# Minibinder replacements against a bacterial transcriptional regulator

The target is a transcriptional regulator from bacteria.

Target sequence: MTTLKVGIAEPEEMKARSMRIGRGEEKPAPGEPTVWFASTESFARLLSASNRELLRIIHEQKPGSLDELARITGRATPNVSRTLKKMESFGLVRMEKGQGLKLVPKVIHDRVELVLPLIEPRKSKGTRK

Starting binder: SMDENIEFVKKIKDKKEFEKALKKALKKYFGDVEVDEDMKNAFDILYKSLKKGDDELAKYFYNQIIFLAQ

Predicted structure:
């Protein structure tokens, strides 16, 4: 039982923060998201209802190949493969070698936690003016 | 696979070979990836952190490279 914590970040803010971290001026906070999306829209596209159903099927039915998964879900194999490669790059899926050197998808996490601040906290009282 | 890629590139002494290998690995997941100034800087920091054994910094910049590649 594991959770992937994800966040949404603006590219310029990520760049600025990365520069501070690379210079040793800041460390990543304990417990902060390890995976970042550039927008809530891109997050929602990857974890759409149909793609979450794909993950459920992988976990419950344990297909032995991408072709088998495509058959179960009624999707074309290239579309399934493309989706799984994207998920793998974000750490949601791992591809393992199975029988006949076929790639077998595995779900890594059973939950995703999105950290999306709606109202940004102010650092000091003087910033409210 | 991503852990395997990190372990492979970690052994590469030459920085140009390191960058070439990393770009090749990224192409596997994202297709052709433009290596602009931000990506080159992330490559540089990843390379340096791996050479000095700073695994936390290396993991952070590996993930930054993924963010930039998407």
């Amino acid at each position: 039982m594991t959770t992937l914590k994800v966040g949404i970040a603006e590219p310029e803010e990520m760049k600025a923060r990365s520069m501070r971290i690379g210079r040793g001026e800041e460390k990543p906070a304990p417990g902060e998201p390890t995976v970042w999306f550039a927008s809530t829209e891109s997050f929602a596209r990857l974890l759409s209802a149909s793609n979450r159903e794909l993950l459920r099927i992988i976990h419950e039915q344990k297909p032995g190949s991408l072709d088998e998964l495509a058959r179960i879900t009624g999707r074309a194999t290239p579309n399934v493969s493309r989706t799984l490669k994207k998920m793998e790059s974000f750490g949601l899926v791992r591809m393992e070698k199975g029988q006949g050197l076929k790639l077998v998808p595995k779900v890594i996490h059973d939950r995703v936690e999105l950290v999306l601040p709606l109202i940004e906290p102010r650092k000091s009282k003087g910033t409210r003016k | 696979s991503m852990d395997e890629n990190i372990e492979f590139v970690k052994k590469i002494k030459d920085k140009k070979e390191f960058e070439k290998a990393l770009k090749k690995a990224l192409k596997k997941y994202f297709g052709d990836v433009e290596v602009d100034e931000d990506m080159k800087n992330a490559f540089d920091i990843l390379y340096k952190s791996l050479k000095k054994g700073d695994d936390e910094l290396a993991k952070y910049f590996y993930n930054q490279i993924i963010f930039l590649a998407q």

Every structure and binding outcome here is a computational prediction, and none has been measured.

## 1. Y60F

Y60F, applied to the starting binder, yields a tighter predicted binder. On binder helix 4, Y60 hydrogen-bonds to target S18 and rests against I21 and P28. F60 touches the same residues without the hydroxyl, and binder Q64 also loses its hydrogen bond to S18. This partly nonpolar patch seems to suit a plain ring, perhaps because a buried hydroxyl must shed water. The mutant becomes the template, the best design so far and the basis for further replacements.

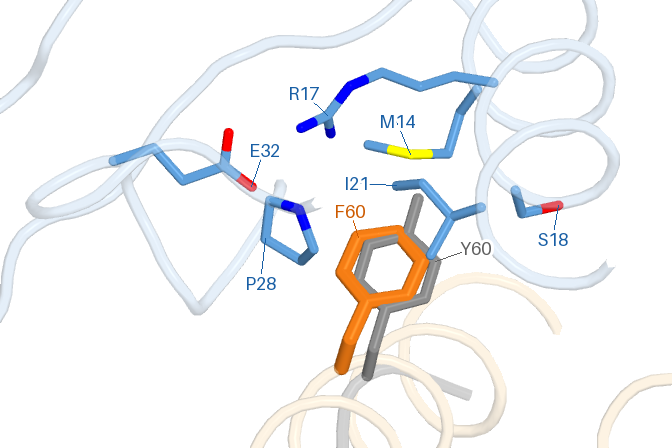
Y60F near target M14, S18, I21 and P28, with the old side chain gray, the new one orange and target residues blue. Dashes in these pictures mark polar contacts in a single prediction; the text follows the consensus of the predictions, so the two can differ.

## 2. F61Y

Relative to the template, F61Y makes the predicted interaction weaker. F61, on binder helix 4, lies against target S18, I21 and G22. The mutant cannot be placed reliably, so its contacts offer no explanation, though a ring so close to a glycine may have little room for a hydroxyl. F61 stays.

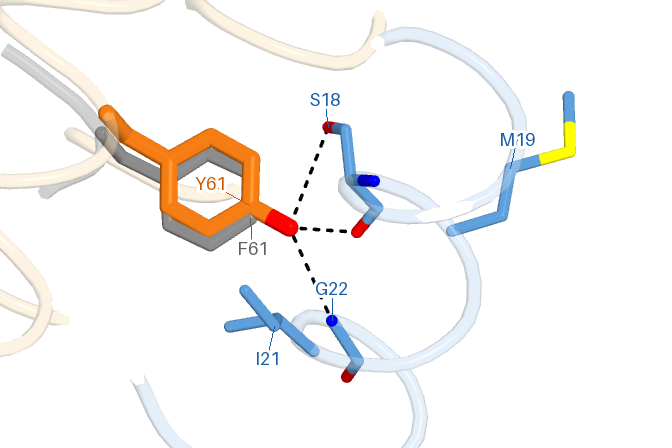
F61Y beside target S18, M19, I21 and G22.

## 3. F67S+L68W

Following F67S+L68W, computed binding is reduced. On binder helix 4, F67 nestles among target A9, P11, M14, W36, F37 and A38, whereas S67 offers only a hydrogen bond to the W36 backbone. Binder L68 has no lasting partner, while W68 reaches target M14, K15, S18 and M19. Binder D36 gains a salt bridge to target K15, and binder Q64 trades packing for a hydrogen bond at target S18. The new contacts may not repay the loss of the ring, but this mutant cannot separate the replacements. Neither is kept.

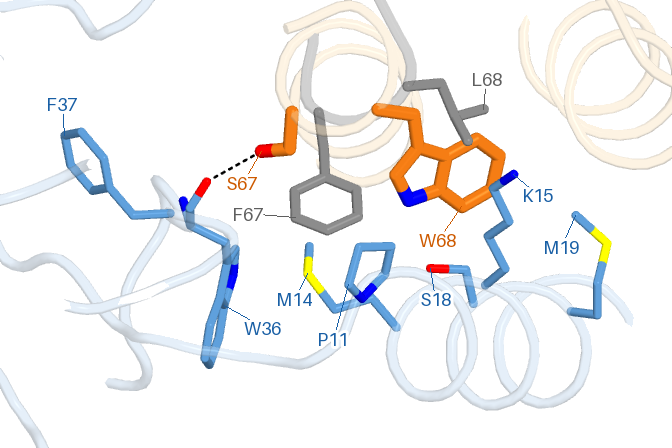
F67S+L68W with target P11, M14, K15, S18, M19, W36 and F37.

## 4. I45G

The binder bearing I45G underperforms the template in the prediction. I45, on binder helix 3, covers target G22, while G45 has no persistent contact. Binder F61 also leaves target S18, although binder L68 picks up target K15. Glycine removes nonpolar bulk and tends to destabilize helices, and either could explain the decline. I45 stays.

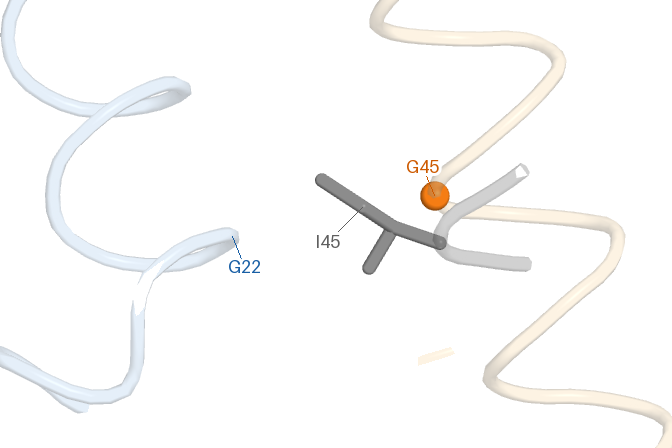
I45G opposite target G22.

## 5. Q64Y

Q64Y is predicted to improve binding. At this position on binder helix 4, both glutamine and tyrosine lie against target M14 and S18, so no new partner explains the gain. A broad, rigid ring plausibly covers the methionine better than a flexible amide does. Y64 joins the template.

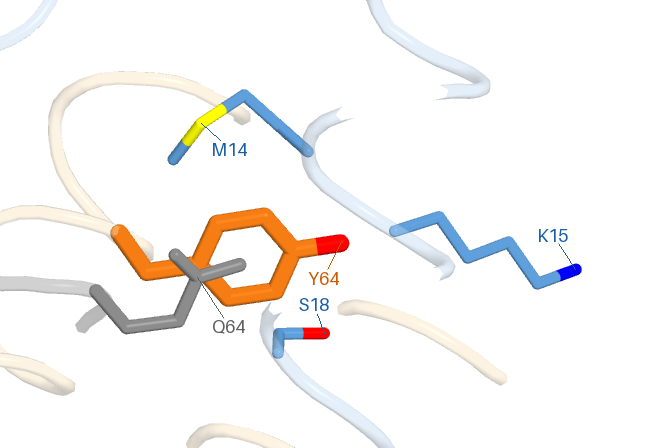
Q64Y alongside target M14, K15 and S18.

## 6. K28Y

K28Y, applied to the template, yields a binder expected to hold the target more tightly. On binder helix 2, K28 puts a positive charge near target K85, whereas Y28 leans on that lysine. Binder Y29 also gains contact with target E88, and binder F60 with target M14. The likely benefit is an exchange of repulsion for packing along the lysine's hydrocarbon stem. Y28 is carried forward.

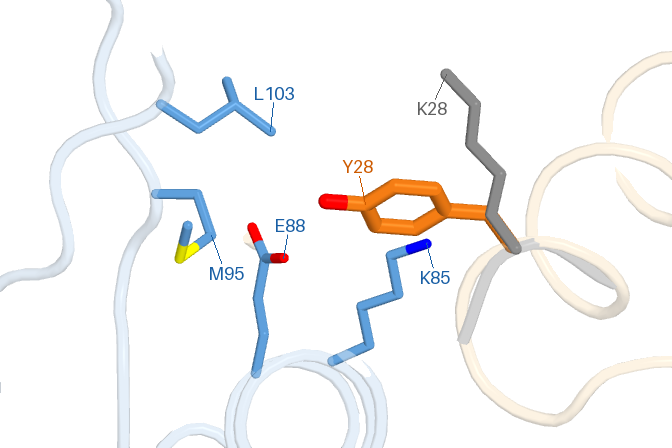
K28Y near target K85, E88, M95 and L103, with the old binder laid onto the new pose.

## 7. F61V+Y64A

Relative to the template, F61V+Y64A makes the modelled interaction much weaker. On binder helix 4, F61 meets target S18 and G22, and binder Y64 covers target M14, K15 and S18. V61 keeps no stable contact, and A64 only grazes S18. Farther away, binder F30 loses target K86, and binder Q70 loses target F37 and its hydrogen bond to the A38 backbone. New contacts from binder I45 and L68 do not compensate. Shrinking both rings probably hollows out the interface, though the share of each is unknown. The template stands.

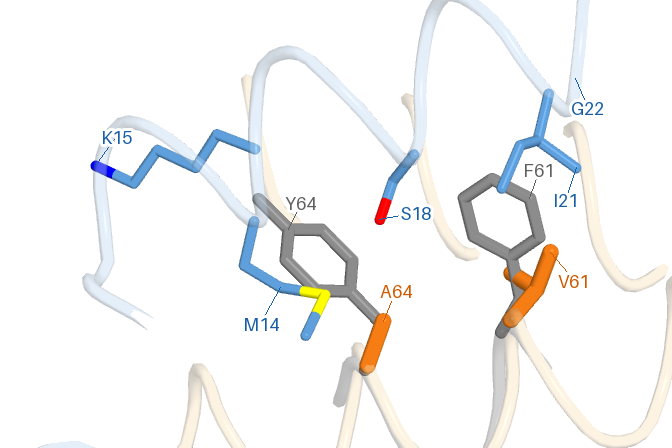
F61V+Y64A facing target M14, K15, S18, I21 and G22.

## 8. F67S

Following F67S alone, predicted binding is reduced. Of the target pocket formed by A9, P11, M14, W36, F37 and A38, serine touches only W36. Binder Y64 and I66 lose target K15 and S89 respectively, while binder I45 and F61 gain target G22 and I21. With L68W absent, the decline belongs to F67S, presumably because a small polar group leaves the hydrophobic pocket unfilled. F67 stays.

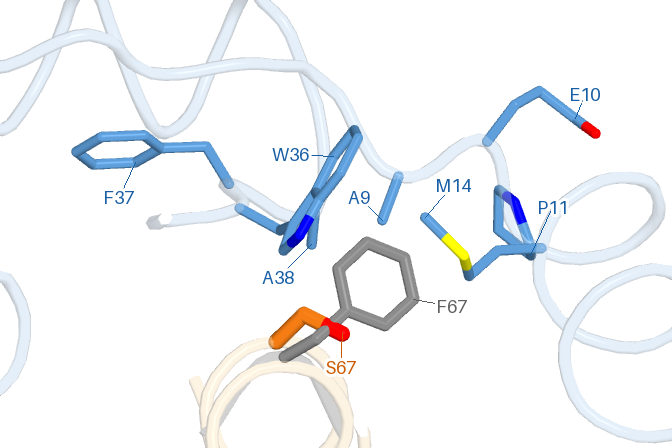
F67S among target A9, P11, M14, W36, F37 and A38.

## 9. F67Y

The binder bearing F67Y performs about like the template in the prediction. Y67 preserves the pocket contacts and hydrogen-bonds to the backbone of target A9 and E10. Meanwhile, binder F60 loses target M14, and binder Y64 loses target K15. The pocket appears to accept the hydroxyl without rewarding it, and the template keeps F67.

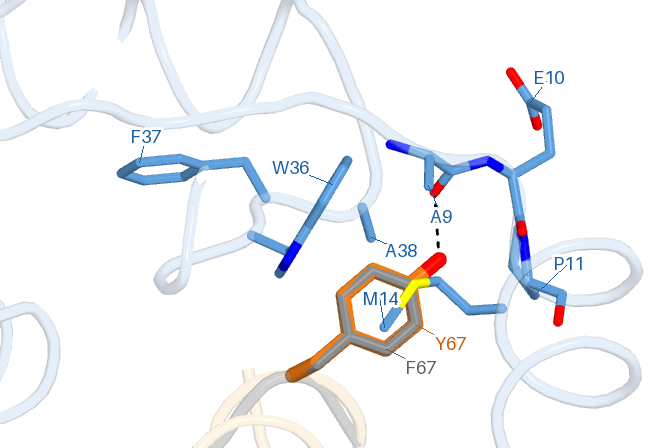
F67Y with target A9, E10, P11, M14 and W36.

## 10. Y29M+Y64S

Y29M+Y64S is expected to impair binding severely. In the template, Y29 on helix 2 rests on target E88 and S89, and Y64 on helix 4 covers target M14, K15 and S18. The mutant has no trustworthy placement, so its contacts are unknown. Removing rings from separate patches may undermine both, but neither replacement can be blamed alone. Both are dropped.

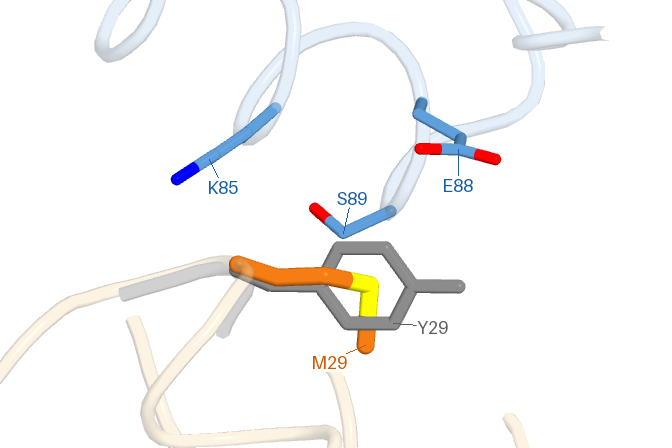
Y29M near target K85, E88 and S89, with the mutant laid onto the earlier design's pose.

## 11. S1A

S1A yields a binder predicted to be roughly equivalent to the template. S1, in the binder's N-terminal loop, only brushes target E88 and R94, and A1 only brushes E88. Such a peripheral side chain probably contributes little either way. S1 stays.

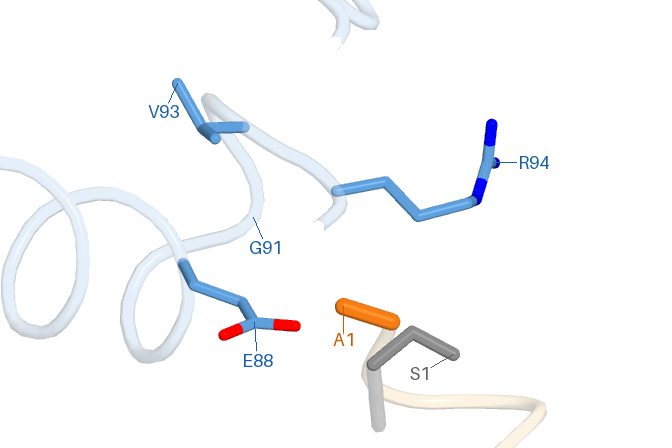
S1A near target E88, G91, V93 and R94.

## 12. N5D+N41Q

Relative to the template, N5D+N41Q makes the computed interaction stronger. Position 5, on binder helix 1, has no regular target contact before or after. On helix 3, N41 likewise has none, but the longer Q41 reaches target M19, and binder I45 and F61 now touch that methionine too. Enclosing M19 is a plausible source of the gain, although an indirect effect of D5 cannot be excluded. Both replacements enter the template.

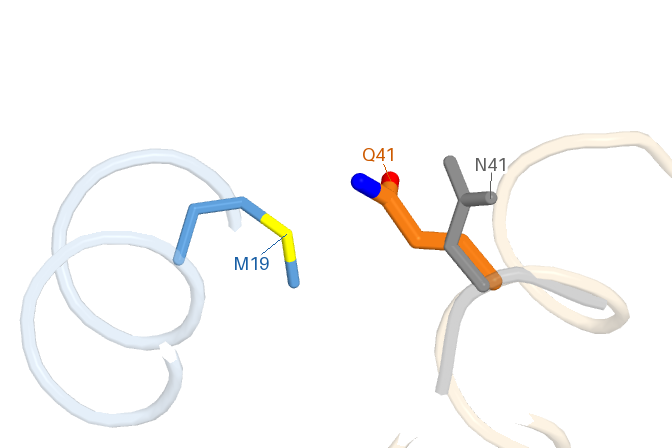
N41Q beside target M19.

## 13. Y29E

Following Y29E, modelled binding is greatly reduced. The binder's ring lies across target E88 and S89, whereas E29 touches K85 and hydrogen-bonds to S89. Binder F30 and N63 lose their packing against target S89 and T34. Binder D5 gains a salt bridge to target K85, and binder Y28 a hydrogen bond to target S81, without rescuing the mutant. Losing the ring and placing an acid near target E88 may both be costly. Y29 stays.

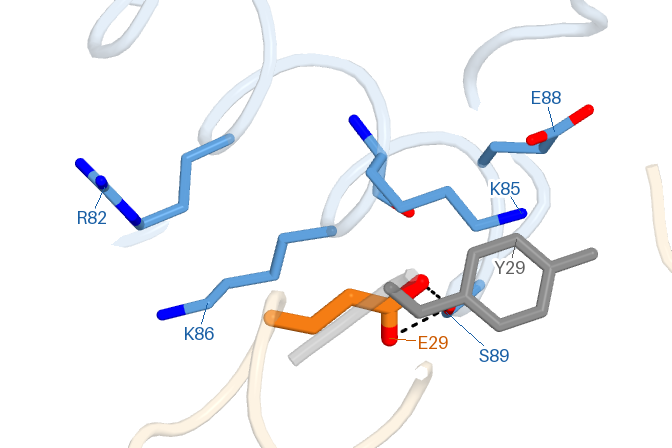
Y29E with target R82, K85, K86, E88 and S89.

## 14. F67Y

The binder bearing F67Y, now alongside D5 and Q41, is predicted to perform much like the template. Y67 again fills the pocket and hydrogen-bonds to the backbone of target A9 and E10, this time with no losses elsewhere. The new bonds may merely repay the cost of taking the hydroxyl out of water. F67 is retained.

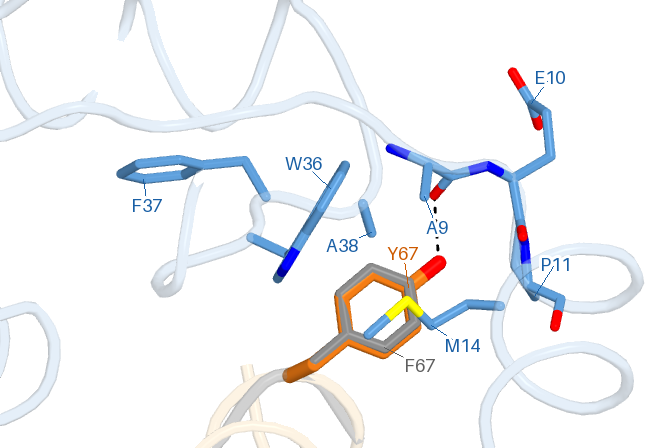
F67Y amid target A9, E10, P11, M14, W36, F37 and A38.

## 15. D38S+F67H

D38S+F67H is predicted to impair binding. On binder helix 3, D38 forms a salt bridge with target K15; S38 still touches the lysine but substitutes a neutral hydrogen bond. Binder H67 bonds to the target A9 backbone and keeps part of the pocket, missing F37 and A38. Binder Y64 loses target M14 and K15, and binder I66 loses target F90, while binder I45 gains target G22. The missing charge, the smaller and more polar ring, or both could be responsible. Neither replacement is kept.

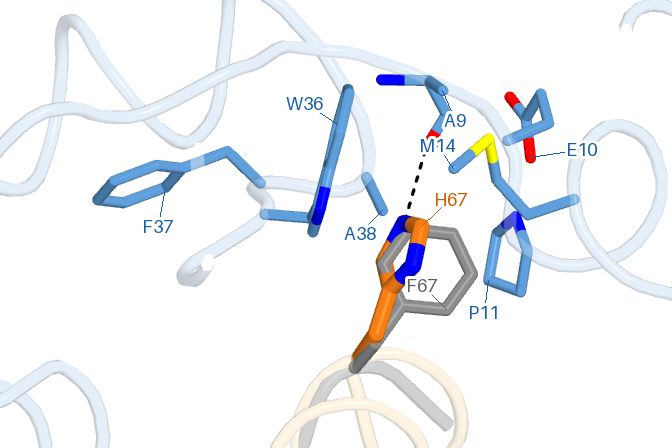
F67H among target A9, P11, M14, W36, F37 and A38.

## 16. F30Y

F30Y yields a binder about equivalent to the template in computed binding. On binder helix 2, either ring sits against target K86 and S89. Y30 adds a hydrogen bond to S89, while binder I66 loses target F90. The preserved ring packing seems to matter more than the hydroxyl, and F30 stays.

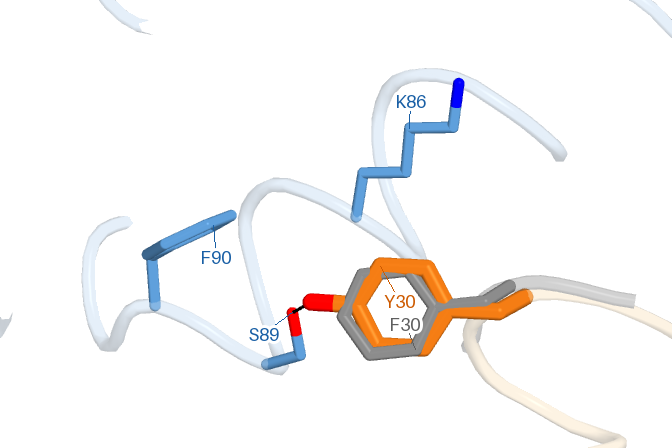
F30Y next to target K86, S89 and F90.

## 17. F61D

Relative to the template, F61D makes the predicted interaction far weaker. Binder F61 spans target S18, M19 and G22, and D61 holds on to none of them. Binder I66 also loses target F90, while binder Y28 gains a hydrogen bond to target E88. A short, charged side chain favors water and probably cannot stand in for a ring against this uncharged patch. F61 stays.

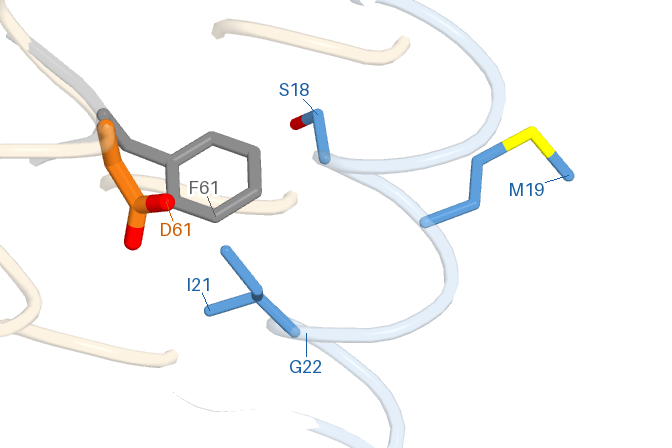
F61D opposite target S18, M19, I21 and G22.

## 18. Y29H

Following Y29H, computed binding is reduced. Like tyrosine, binder H29 touches target E88 and S89. It also hydrogen-bonds to the target K85 backbone, and its own backbone bonds to that of K86. These contacts do not explain the decline, though the smaller, more polar ring may cover the surface less well. The template is unchanged.

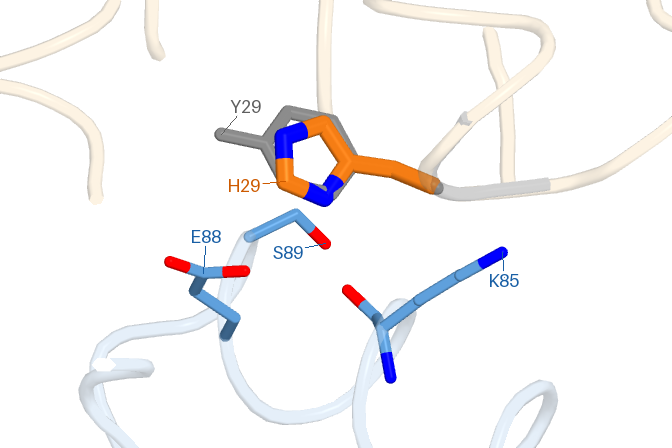
Y29H beside target K85, E88 and S89.

## 19. Y29K

The binder bearing Y29K is predicted to underperform the template. K29 gives up the ring's packing against target E88 and S89, lying instead along K85 and K86 with a hydrogen bond to S89. Binder F30 and N63 lose packing against target S89 and T34, and binder S1 loses its backbone bond to target E88. Binder D5 gains a salt bridge to target K85, and binder D3 bonds to target S89 but approaches the like-charged E88. Since either charge at position 29 fares poorly, the loss of tyrosine is the likely common cause. Y29 stays.

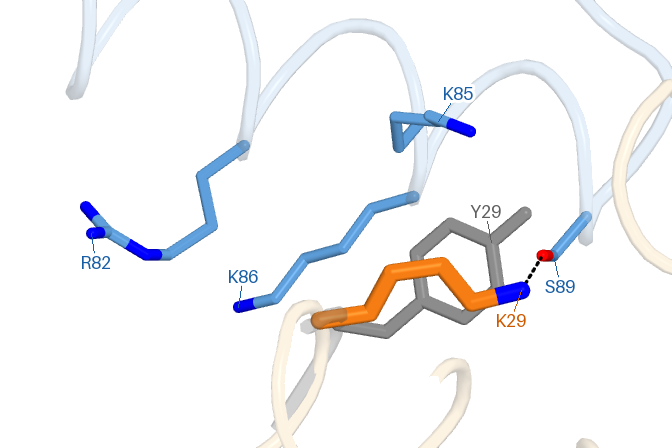
Y29K near target R82, K85, K86 and S89, with the old binder laid onto the new pose.

## The final design

The best design carries N5D+K28Y+N41Q+Y60F+Q64Y. It is predicted to bind far better than the starting binder, and its interface is modelled with confidence.

Final binder: SMDEDIEFVKKIKDKKEFEKALKKALKYYFGDVEVDEDMKQAFDILYKSLKKGDDELAKFFYNYIIFLAQ

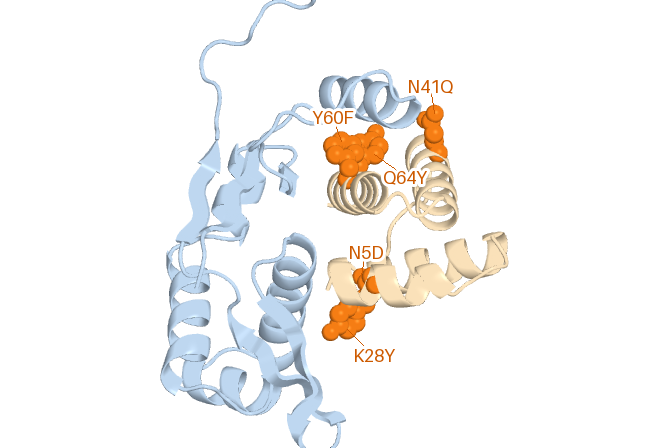
The whole final complex, with the target pale blue, the binder pale orange and side chains that differ from the start as orange spheres.

## What this target wants from a binder

The predictions favor an aromatic face on binder helix 4. Phenylalanine suits position 60, against target M14, S18, I21 and P28, and position 61, against target S18, M19 and G22. Tyrosine suits position 64, over target M14, K15 and S18. Position 67 takes phenylalanine or tyrosine in the pocket around target P11, M14, W36 and F37.

On binder helix 2, they favor more rings along the target's K85 to S89 stretch: tyrosine at 28 and 29, and phenylalanine or tyrosine at 30. On helix 3, they favor isoleucine over glycine at 45, near target M19. Binder Q41 also reaches M19, but is supported only together with D5. Binder D38 pairs with target K15, though its contribution is not isolated.

The predictions argue against exchanging the interface rings for small or charged side chains, adding a hydroxyl at binder position 60 or 61, using histidine at 29, or setting a lysine beside target K85. Extra hydrogen bonds at positions 29, 30 and 67 bring no predicted gain, so well-fitted aromatic packing appears to be the priority.